# A nanobody against uroporphyrinogen-III synthase

The surface this nanobody covers on uroporphyrinogen-III synthase from Erythrobacteraceae is made mostly of loops, where acidic side chains and exposed backbone lie among nonpolar patches. All structures and effects on binding described here are computed, not measured.

Target sequence: MTKAFAIRPEPGLSKTIAAGAARALPIAGVALFKVIPSGWTLPDLEAFDALLVGSANAFRHGGDKLSALTHLPVLAVGQTTADAARDAGFTVARVGSGGLQQVLDGIGGDFQHLLRLSGEDHVTLSSPADVQITERIVYRIGKVDLPEEVAAQLSKGALVLLHSAEAAQHFVNECNRLGVDRTHVSLCALGPRILEPVGEGWQAARAAASPNENDLLALAIAMCQE

Starting nanobody (VHH): QVQLVESGGGLVQAGGSLRLSCAASGSKFRINAMGWYRQAPGKQREVVATSFNNGFLRYADSVKGRFTISRDNDKNTVDLQMNNLKPEDTADYYCRALEIGGTGNGKFYWGQGTQVTVSS

Folding the sequences together gives this model.
Amino acid sequence: MTKAFAIRPEPGLSKTIAAGAARALPIAGVALFKVIPSGWTLPDLEAFDALLVGSANAFRHGGDKLSALTHLPVLAVGQTTADAARDAGFTVARVGSGGLQQVLDGIGGDFQHLLRLSGEDHVTLSSPADVQITERIVYRIGKVDLPEEVAAQLSKGALVLLHSAEAAQHFVNECNRLGVDRTHVSLCALGPRILEPVGEGWQAARAAASPNENDLLALAIAMCQE
Amino acid sequence: QVQLVESGGGLVQAGGSLRLSCAASGSKFRINAMGWYRQAPGKQREVVATSFNNGFLRYADSVKGRFTISRDNDKNTVDLQMNNLKPEDTADYYCRALEIGGTGNGKFYWGQGTQVTVSS
Repeated sequence: MTKAFAIRPEPGLSKTIAAGAARALPIAGVALFKVIPSGWTLPDLEAFDALLVGSANAFRHGGDKLSALTHLPVLAVGQTTADAARDAGFTVARVGSGGLQQVLDGIGGDFQHLLRLSGEDHVTLSSPADVQITERIVYRIGKVDLPEEVAAQLSKGALVLLHSAEAAQHFVNECNRLGVDRTHVSLCALGPRILEPVGEGWQAARAAASPNENDLLALAIAMCQE
Repeated sequence: QVQLVESGGGLVQAGGSLRLSCAASGSKFRINAMGWYRQAPGKQREVVATSFNNGFLRYADSVKGRFTISRDNDKNTVDLQMNNLKPEDTADYYCRALEIGGTGNGKFYWGQGTQVTVSS
């Protein structure tokens, strides 16, 4: 029986493992990305009238310095970010539904001096003429090395579930670095674009019929059974 | 509905003092911030001073050391003591309150304004 691995980050990794278990497909989890707190400095707190936040990760990983900012109301990209803000002791003045630019465009004259807390790979925003935005990078997304013991298991025969092209690319790079024998590894991707960076030489490389978890897991089960 | 009523404006000579007061009524939720903004003729509205619910105070650079904001949470009032007034302080002064409660967006409320004129 071929061992199945999933390499997506949390919280999706746990969801995939649970969905596999519900279908009698044991999936081992190997997250190849993690959120890494970044060192950052508090700006002059008198300069701002609100926080602008595009990810719950800013609250989860911003560290003890966040407690100095709790007087500032939060303009959150969406409900998940708003909930994380409230759990961290903040009050929320806006909750978006269509991205951080939409939140920014919708502030009207209510806010003029925003402190943006973001990750290193944050989206570029177009600031309205009467709004000033100061940015602090409080986290980054780091690549995690594939464990050598997992690489050894892959060379003995495995199926790997791929949910993103970035994960697929990093997985391939790690297989190359560790000398994983591709001829024993099958790839099961959520969609065909995910397979574009993986190259040739795999035992099999297939994409789900539709880009959803049910079709992905059905394909994975079929591939494990050959 | 939150209603904000300002008072205390008027005409004063340079070097003089005025005290503005703002009272909020009709709030159903906690007032997160109360403060003062001003708008001079031909200029954009700018923040003067803000009192946040945790006691943090914000002042515009142009008024630091001359203006003092104070807040009475029991009465939902915010005052602005303005000392050593300069002609550049001439503006309409507006009280603003941010009400945040429950789930959803916070609401801003503005007063109708009070005129401060500083003559040289």

Residues are numbered sequentially along each chain, not by an antibody scheme. Every swap is in the binder, and each candidate is compared with the baseline, the best design so far.

## CDR2 and CDR3 contact residues

With I100→N + G106→E, both in CDR3, predicted binding is far weaker. In the starting design, I100 rests against target T91, V92 and A93, while the backbone of G106 hydrogen-bonds to target A93 and R94. The candidate has no reliable pose. Losing a nonpolar contact or crowding a close backbone approach could each be responsible.

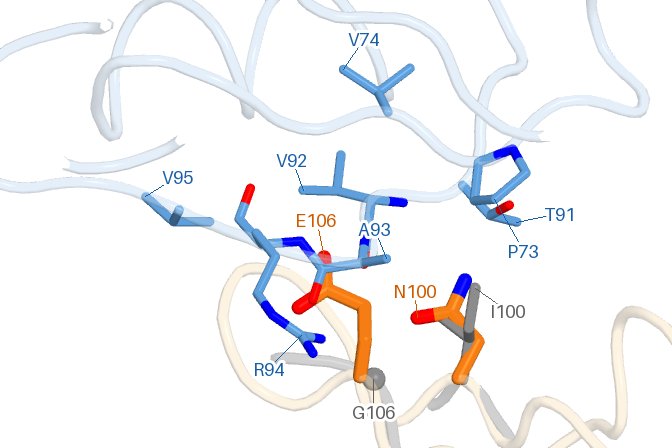
I100→N + G106→E is overlaid on the baseline pose near target T91 to V95, with old side chains gray, new ones orange and target residues blue. Only one of the repeated predictions is pictured each time, with dashes for its possible hydrogen bonds; a bond that most other predictions lack is treated as absent in the text.

F56→E, in CDR2, is far inferior by the score. The phenylalanine lies against target L45, E46 and H71, and with glutamate the binder cannot be placed with confidence. The swap removes a nonpolar face and probably brings a negative charge next to that of E46.

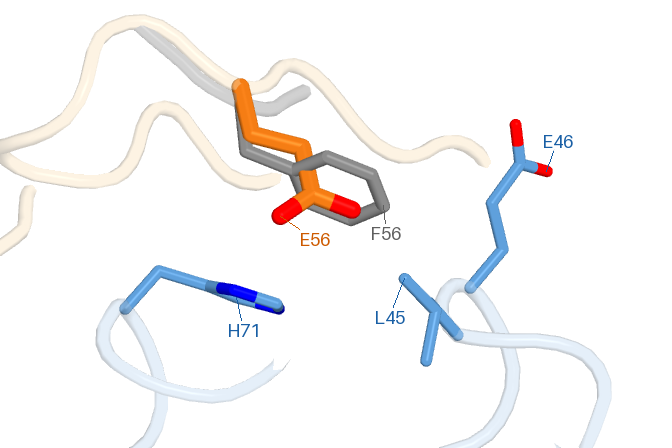
F56→E is laid onto the baseline pose beside target L45, E46 and H71.

F52→Y + F108→R makes predicted binding much weaker. F52 in CDR2 covers target H71 and L72, and F108 in CDR3 meets target D110 and F111. Arginine might seem a natural partner for D110, but no dependable pose emerges to support that pairing. Either position may resist added polarity.

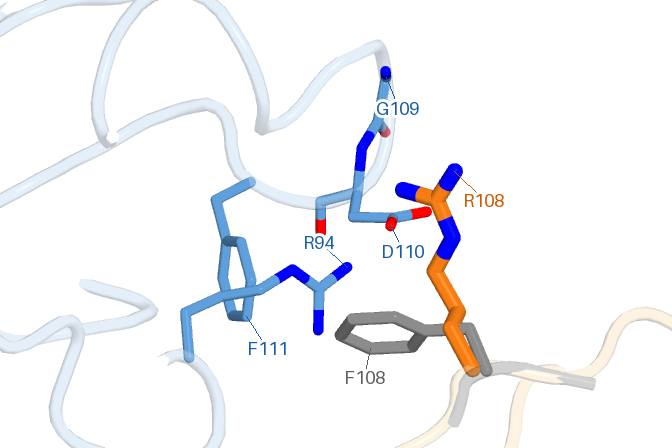
F108→R is superimposed on the baseline pose near target R94, D110 and F111.

The candidate carrying F56→Y is inferior by the score. Tyrosine keeps the ring that contacts target L45, E46 and H71, yet the pose becomes uncertain. The loss is smaller than with glutamate, which suggests that a hydroxyl is a milder mismatch for this patch than a charge.

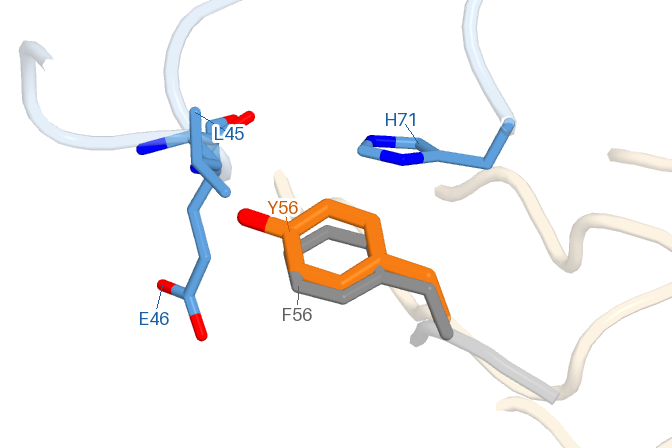
F56→Y is shown with target L45, E46 and H71.

For R58→Q, in CDR2, predicted binding is far weaker. The arginine forms a salt bridge with target D49, hydrogen-bonds to the backbone of E46 and A47, and leans on E46 and F48. Glutamine yields no trustworthy pose. Being shorter and neutral, it probably cannot engage this acidic loop in the same way.

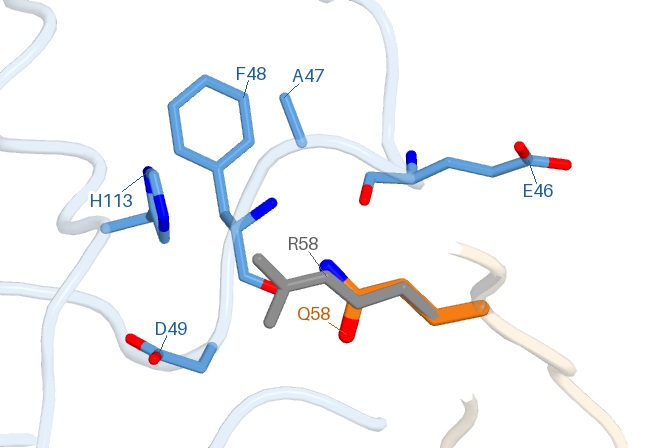
R58→Q is overlaid on the baseline pose beside target E46, A47, F48 and D49.

G106→A is inferior to the baseline by the score. Where glycine makes backbone hydrogen bonds with target A93 and R94, alanine leaves the binder's placement in doubt. Even a methyl group may crowd the contact or disfavor a backbone shape that glycine adopts easily.

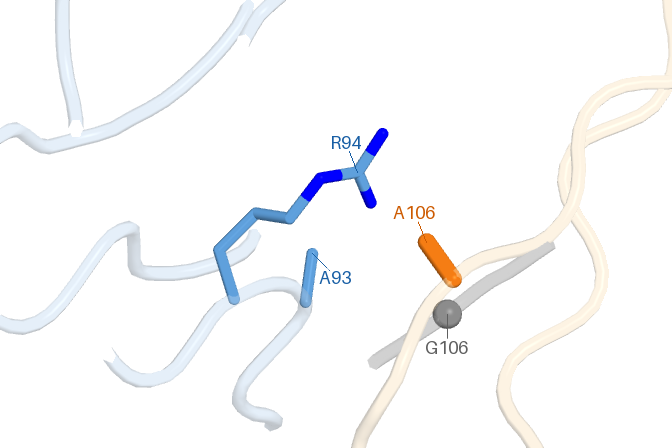
G106→A appears next to target A93 and R94.

## The CDR3 tip and neighboring loops

With G104→L, predicted binding is stronger. The glycine, in CDR3, only grazes target R86 and V92, and the leucine makes similarly faint contact with Q79 and V95. These contacts do little to explain the gain, though leucine may restrict a flexible loop. G104→L joins the baseline.

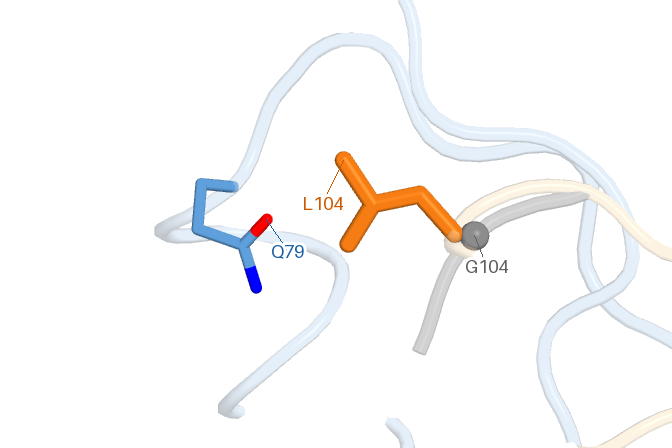
G104→L is shown near target Q79.

N53→S + I100→V is inferior by the score. Position 53 in CDR2 has no persistent target contact with either side chain. At position 100, isoleucine sits against target V92 and A93 in this baseline, whereas the smaller valine meets T91. This candidate alone cannot show which swap carries the cost.

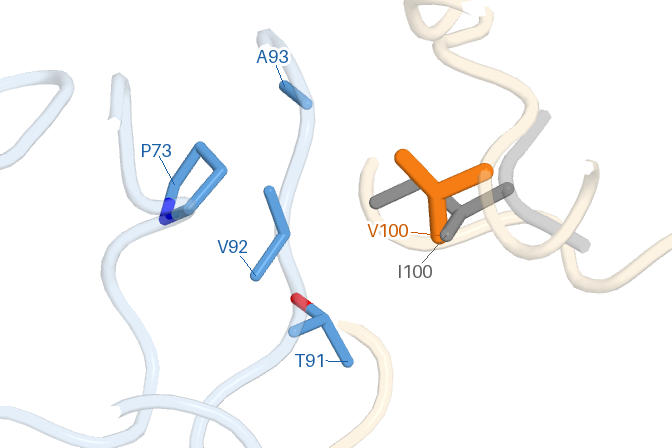
I100→V is drawn with target P73, T91, V92 and A93.

Predicted binding for N32→G + F108→Y is much weaker. N32 in CDR1 hydrogen-bonds to target T91, and F108 lies against target D110 and F111. No convincing pose is found for the candidate. Glycine removes a polar side chain and loosens the loop, while tyrosine adds a hydroxyl to a packed ring, and either might matter.

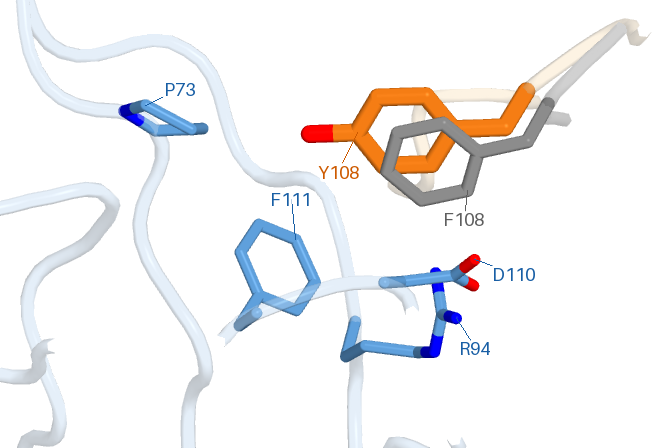
F108→Y is shown among target P73, R94, D110 and F111.

By the score, R58→Y + I100→F is far inferior. In the baseline, R58 hydrogen-bonds to the backbone of target E46 and touches E46 and H113, while I100 contacts target V92 and A93. The new contacts cannot be read reliably. Losing the positive charge may hurt, as suspected for glutamine, and phenylalanine may be too bulky at position 100.

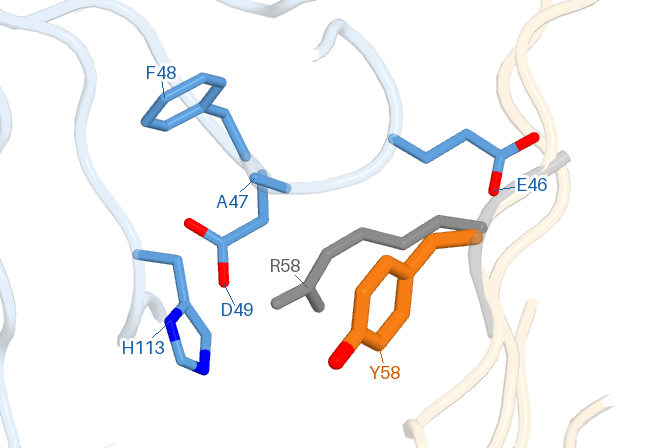
R58→Y is laid onto the baseline pose near target E46, D49 and H113.

N53→S on its own gives weaker predicted binding. Neither asparagine nor serine holds a steady contact with the target, so the contacts offer no explanation, although an effect on the shape of CDR2 is possible. This swap could account for the loss seen when it is paired with I100→V.

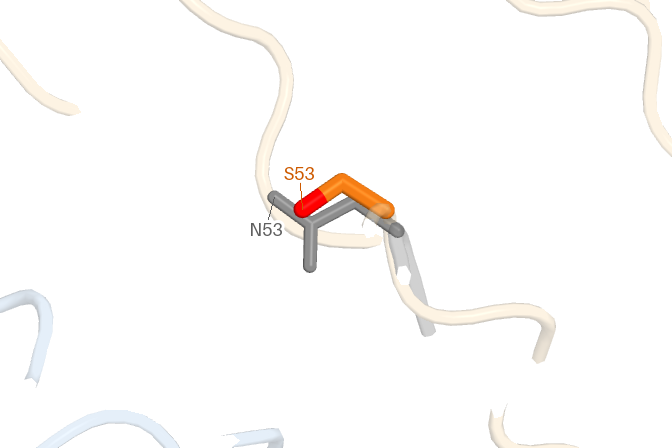
N53→S is shown with no target residue close enough to draw.

## Around target H71, P73 and R86

A33→E + F56→I is superior by the score. A33 in CDR1 has no stable target contact, and glutamate just brushes target P73. Isoleucine at 56 keeps the packing against target L45, E46 and H71, so that patch apparently does not require an aromatic ring.

The interface also shifts elsewhere. Binder framework residue V47 gains packing and a backbone hydrogen bond with target Q112, and binder R58 settles against target D49. The hydrogen bonds from binder N32 to target T91 and from R58 to the target E46 backbone disappear, as does the salt bridge from binder K64 to E46. Neither swap can be credited alone, and both enter the baseline.

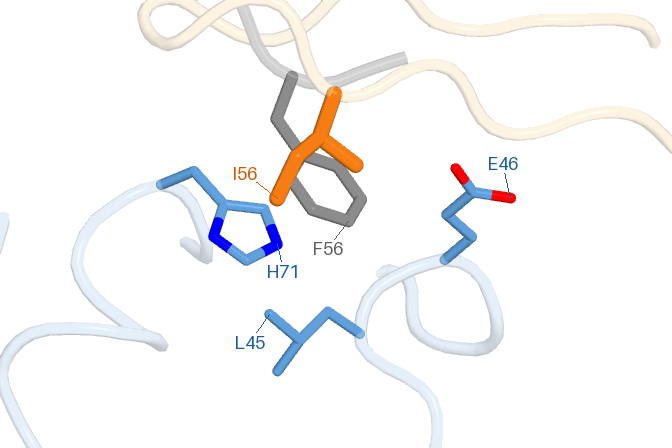
F56→I is shown beside target L45, E46 and H71.

With F52→I, predicted binding is far weaker. The ring packs against target H71 and L72, and with isoleucine there is no credible pose. Nonpolar character alone seems insufficient at this position, which may need the reach and flat face of phenylalanine.

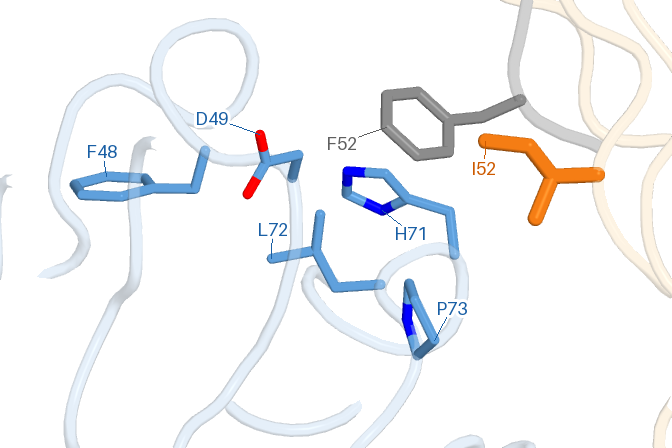
F52→I is drawn with target F48, D49, H71, L72 and P73.

T103→H, in CDR3, leaves predicted binding about unchanged. Threonine only skims target R86, and histidine finds no lasting partner, as might be expected at the margin of an interface. The baseline keeps T103.

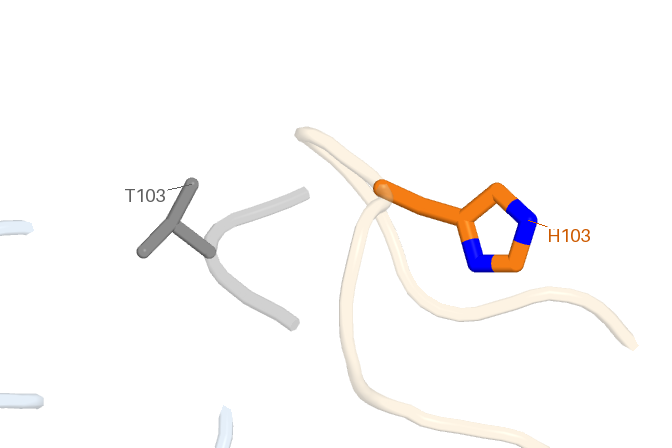
T103→H is shown with the old binder laid onto the new pose and no target residue near enough to draw.

E33→R is far inferior by the score. The glutamate makes only glancing contact with target P73, and the arginine candidate has no well-defined pose. Losing so light a contact hardly explains the drop. A long, positive side chain may instead crowd the interface or disturb nearby binder residues.

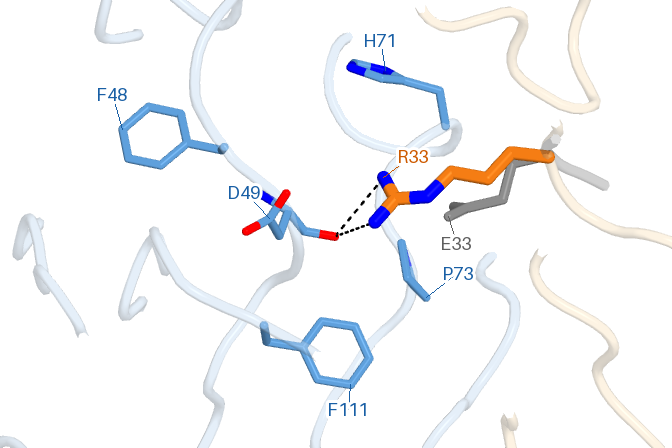
E33→R appears with target F48, D49, H71, P73 and F111.

## The target's T91 edge and L45 patch

I100→V on its own makes predicted binding stronger. Isoleucine and valine both rest on target T91 in this setting. Elsewhere, binder framework residue R45 gains a salt bridge with target D110, while binder L98 loses its contact with target P73. The shorter side chain may let the nanobody seat itself a little differently. The swap is carried into the baseline.

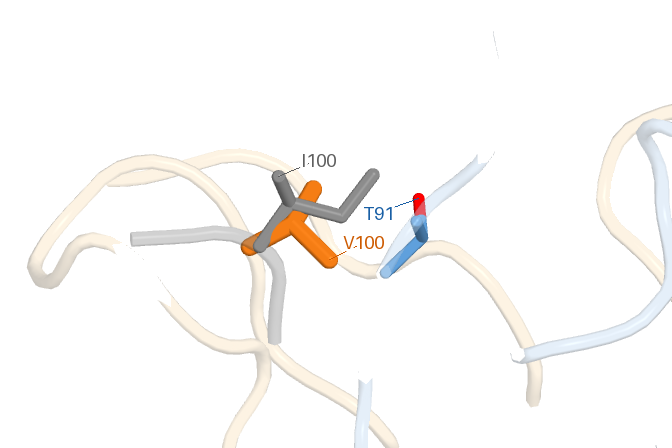
I100→V is shown against target T91.

I56→P + G101→T is about level with the baseline by the score. Proline touches target L45, E46 and H71 as isoleucine does, and position 101 in CDR3 has no steady target contact before or after. Binder L104 gains packing with target G89 and F90 and a backbone hydrogen bond with V92. In exchange, binder Y37 loses its hydrogen bond to target D110, and binder N54 and N105 come away from target H71 and V92, respectively. These changes may cancel out, and neither swap is kept.

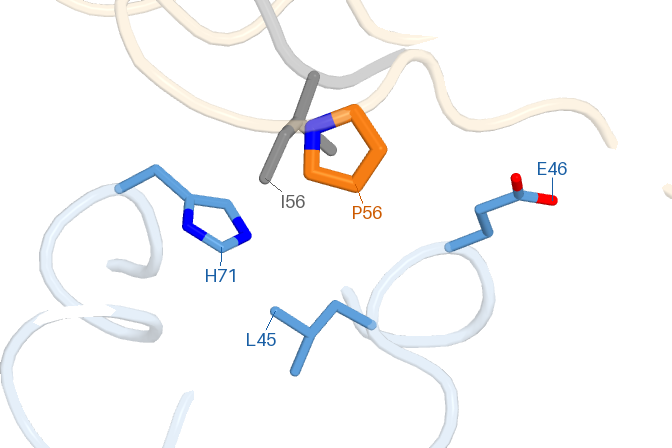
I56→P is drawn beside target L45, E46 and H71.

## The interface as a whole

The best design carries A33→E + F56→I + I100→V + G104→L. Its predicted binding is far stronger than that of the starting nanobody, and its interface is modelled with moderate confidence.

Final sequence: QVQLVESGGGLVQAGGSLRLSCAASGSKFRINEMGWYRQAPGKQREVVATSFNNGILRYADSVKGRFTISRDNDKNTVDLQMNNLKPEDTADYYCRALEVGGTLNGKFYWGQGTQVTVSS

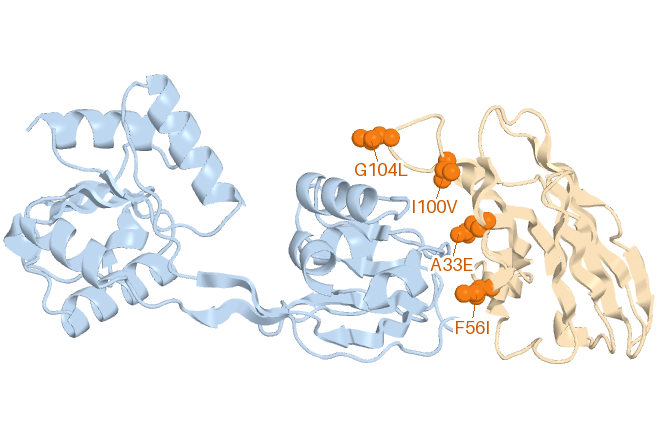
The final complex has the target in pale blue and the binder in pale orange, with side chains that differ from the start as orange spheres.

In CDR2, the predictions favor phenylalanine at 52 against target H71 and L72, and arginine at 58 to pair with target D49 and the adjoining backbone. Position 56 suits a nonpolar side chain, which need not be aromatic, over target L45, E46 and H71. Asparagine is preferred to serine at 53, despite its lack of steady contact.

In CDR3, they favor a compact nonpolar residue at 100 against target T91, and leucine over glycine at 104, which ends up against target R86. G106 supplies a backbone hydrogen bond to target V92, and F108 covers target A93 and F111. Binder Y37, R45 and R96 converge on target D110, while binder V47 meets target Q112.

The predictions disfavor glutamate or tyrosine at 56, losing the ring at 52 or the charge at 58, arginine at 33, and even a small side chain at 106. Polar replacements at 108, and asparagine or phenylalanine at 100, also call for caution, though they are tested only alongside other swaps.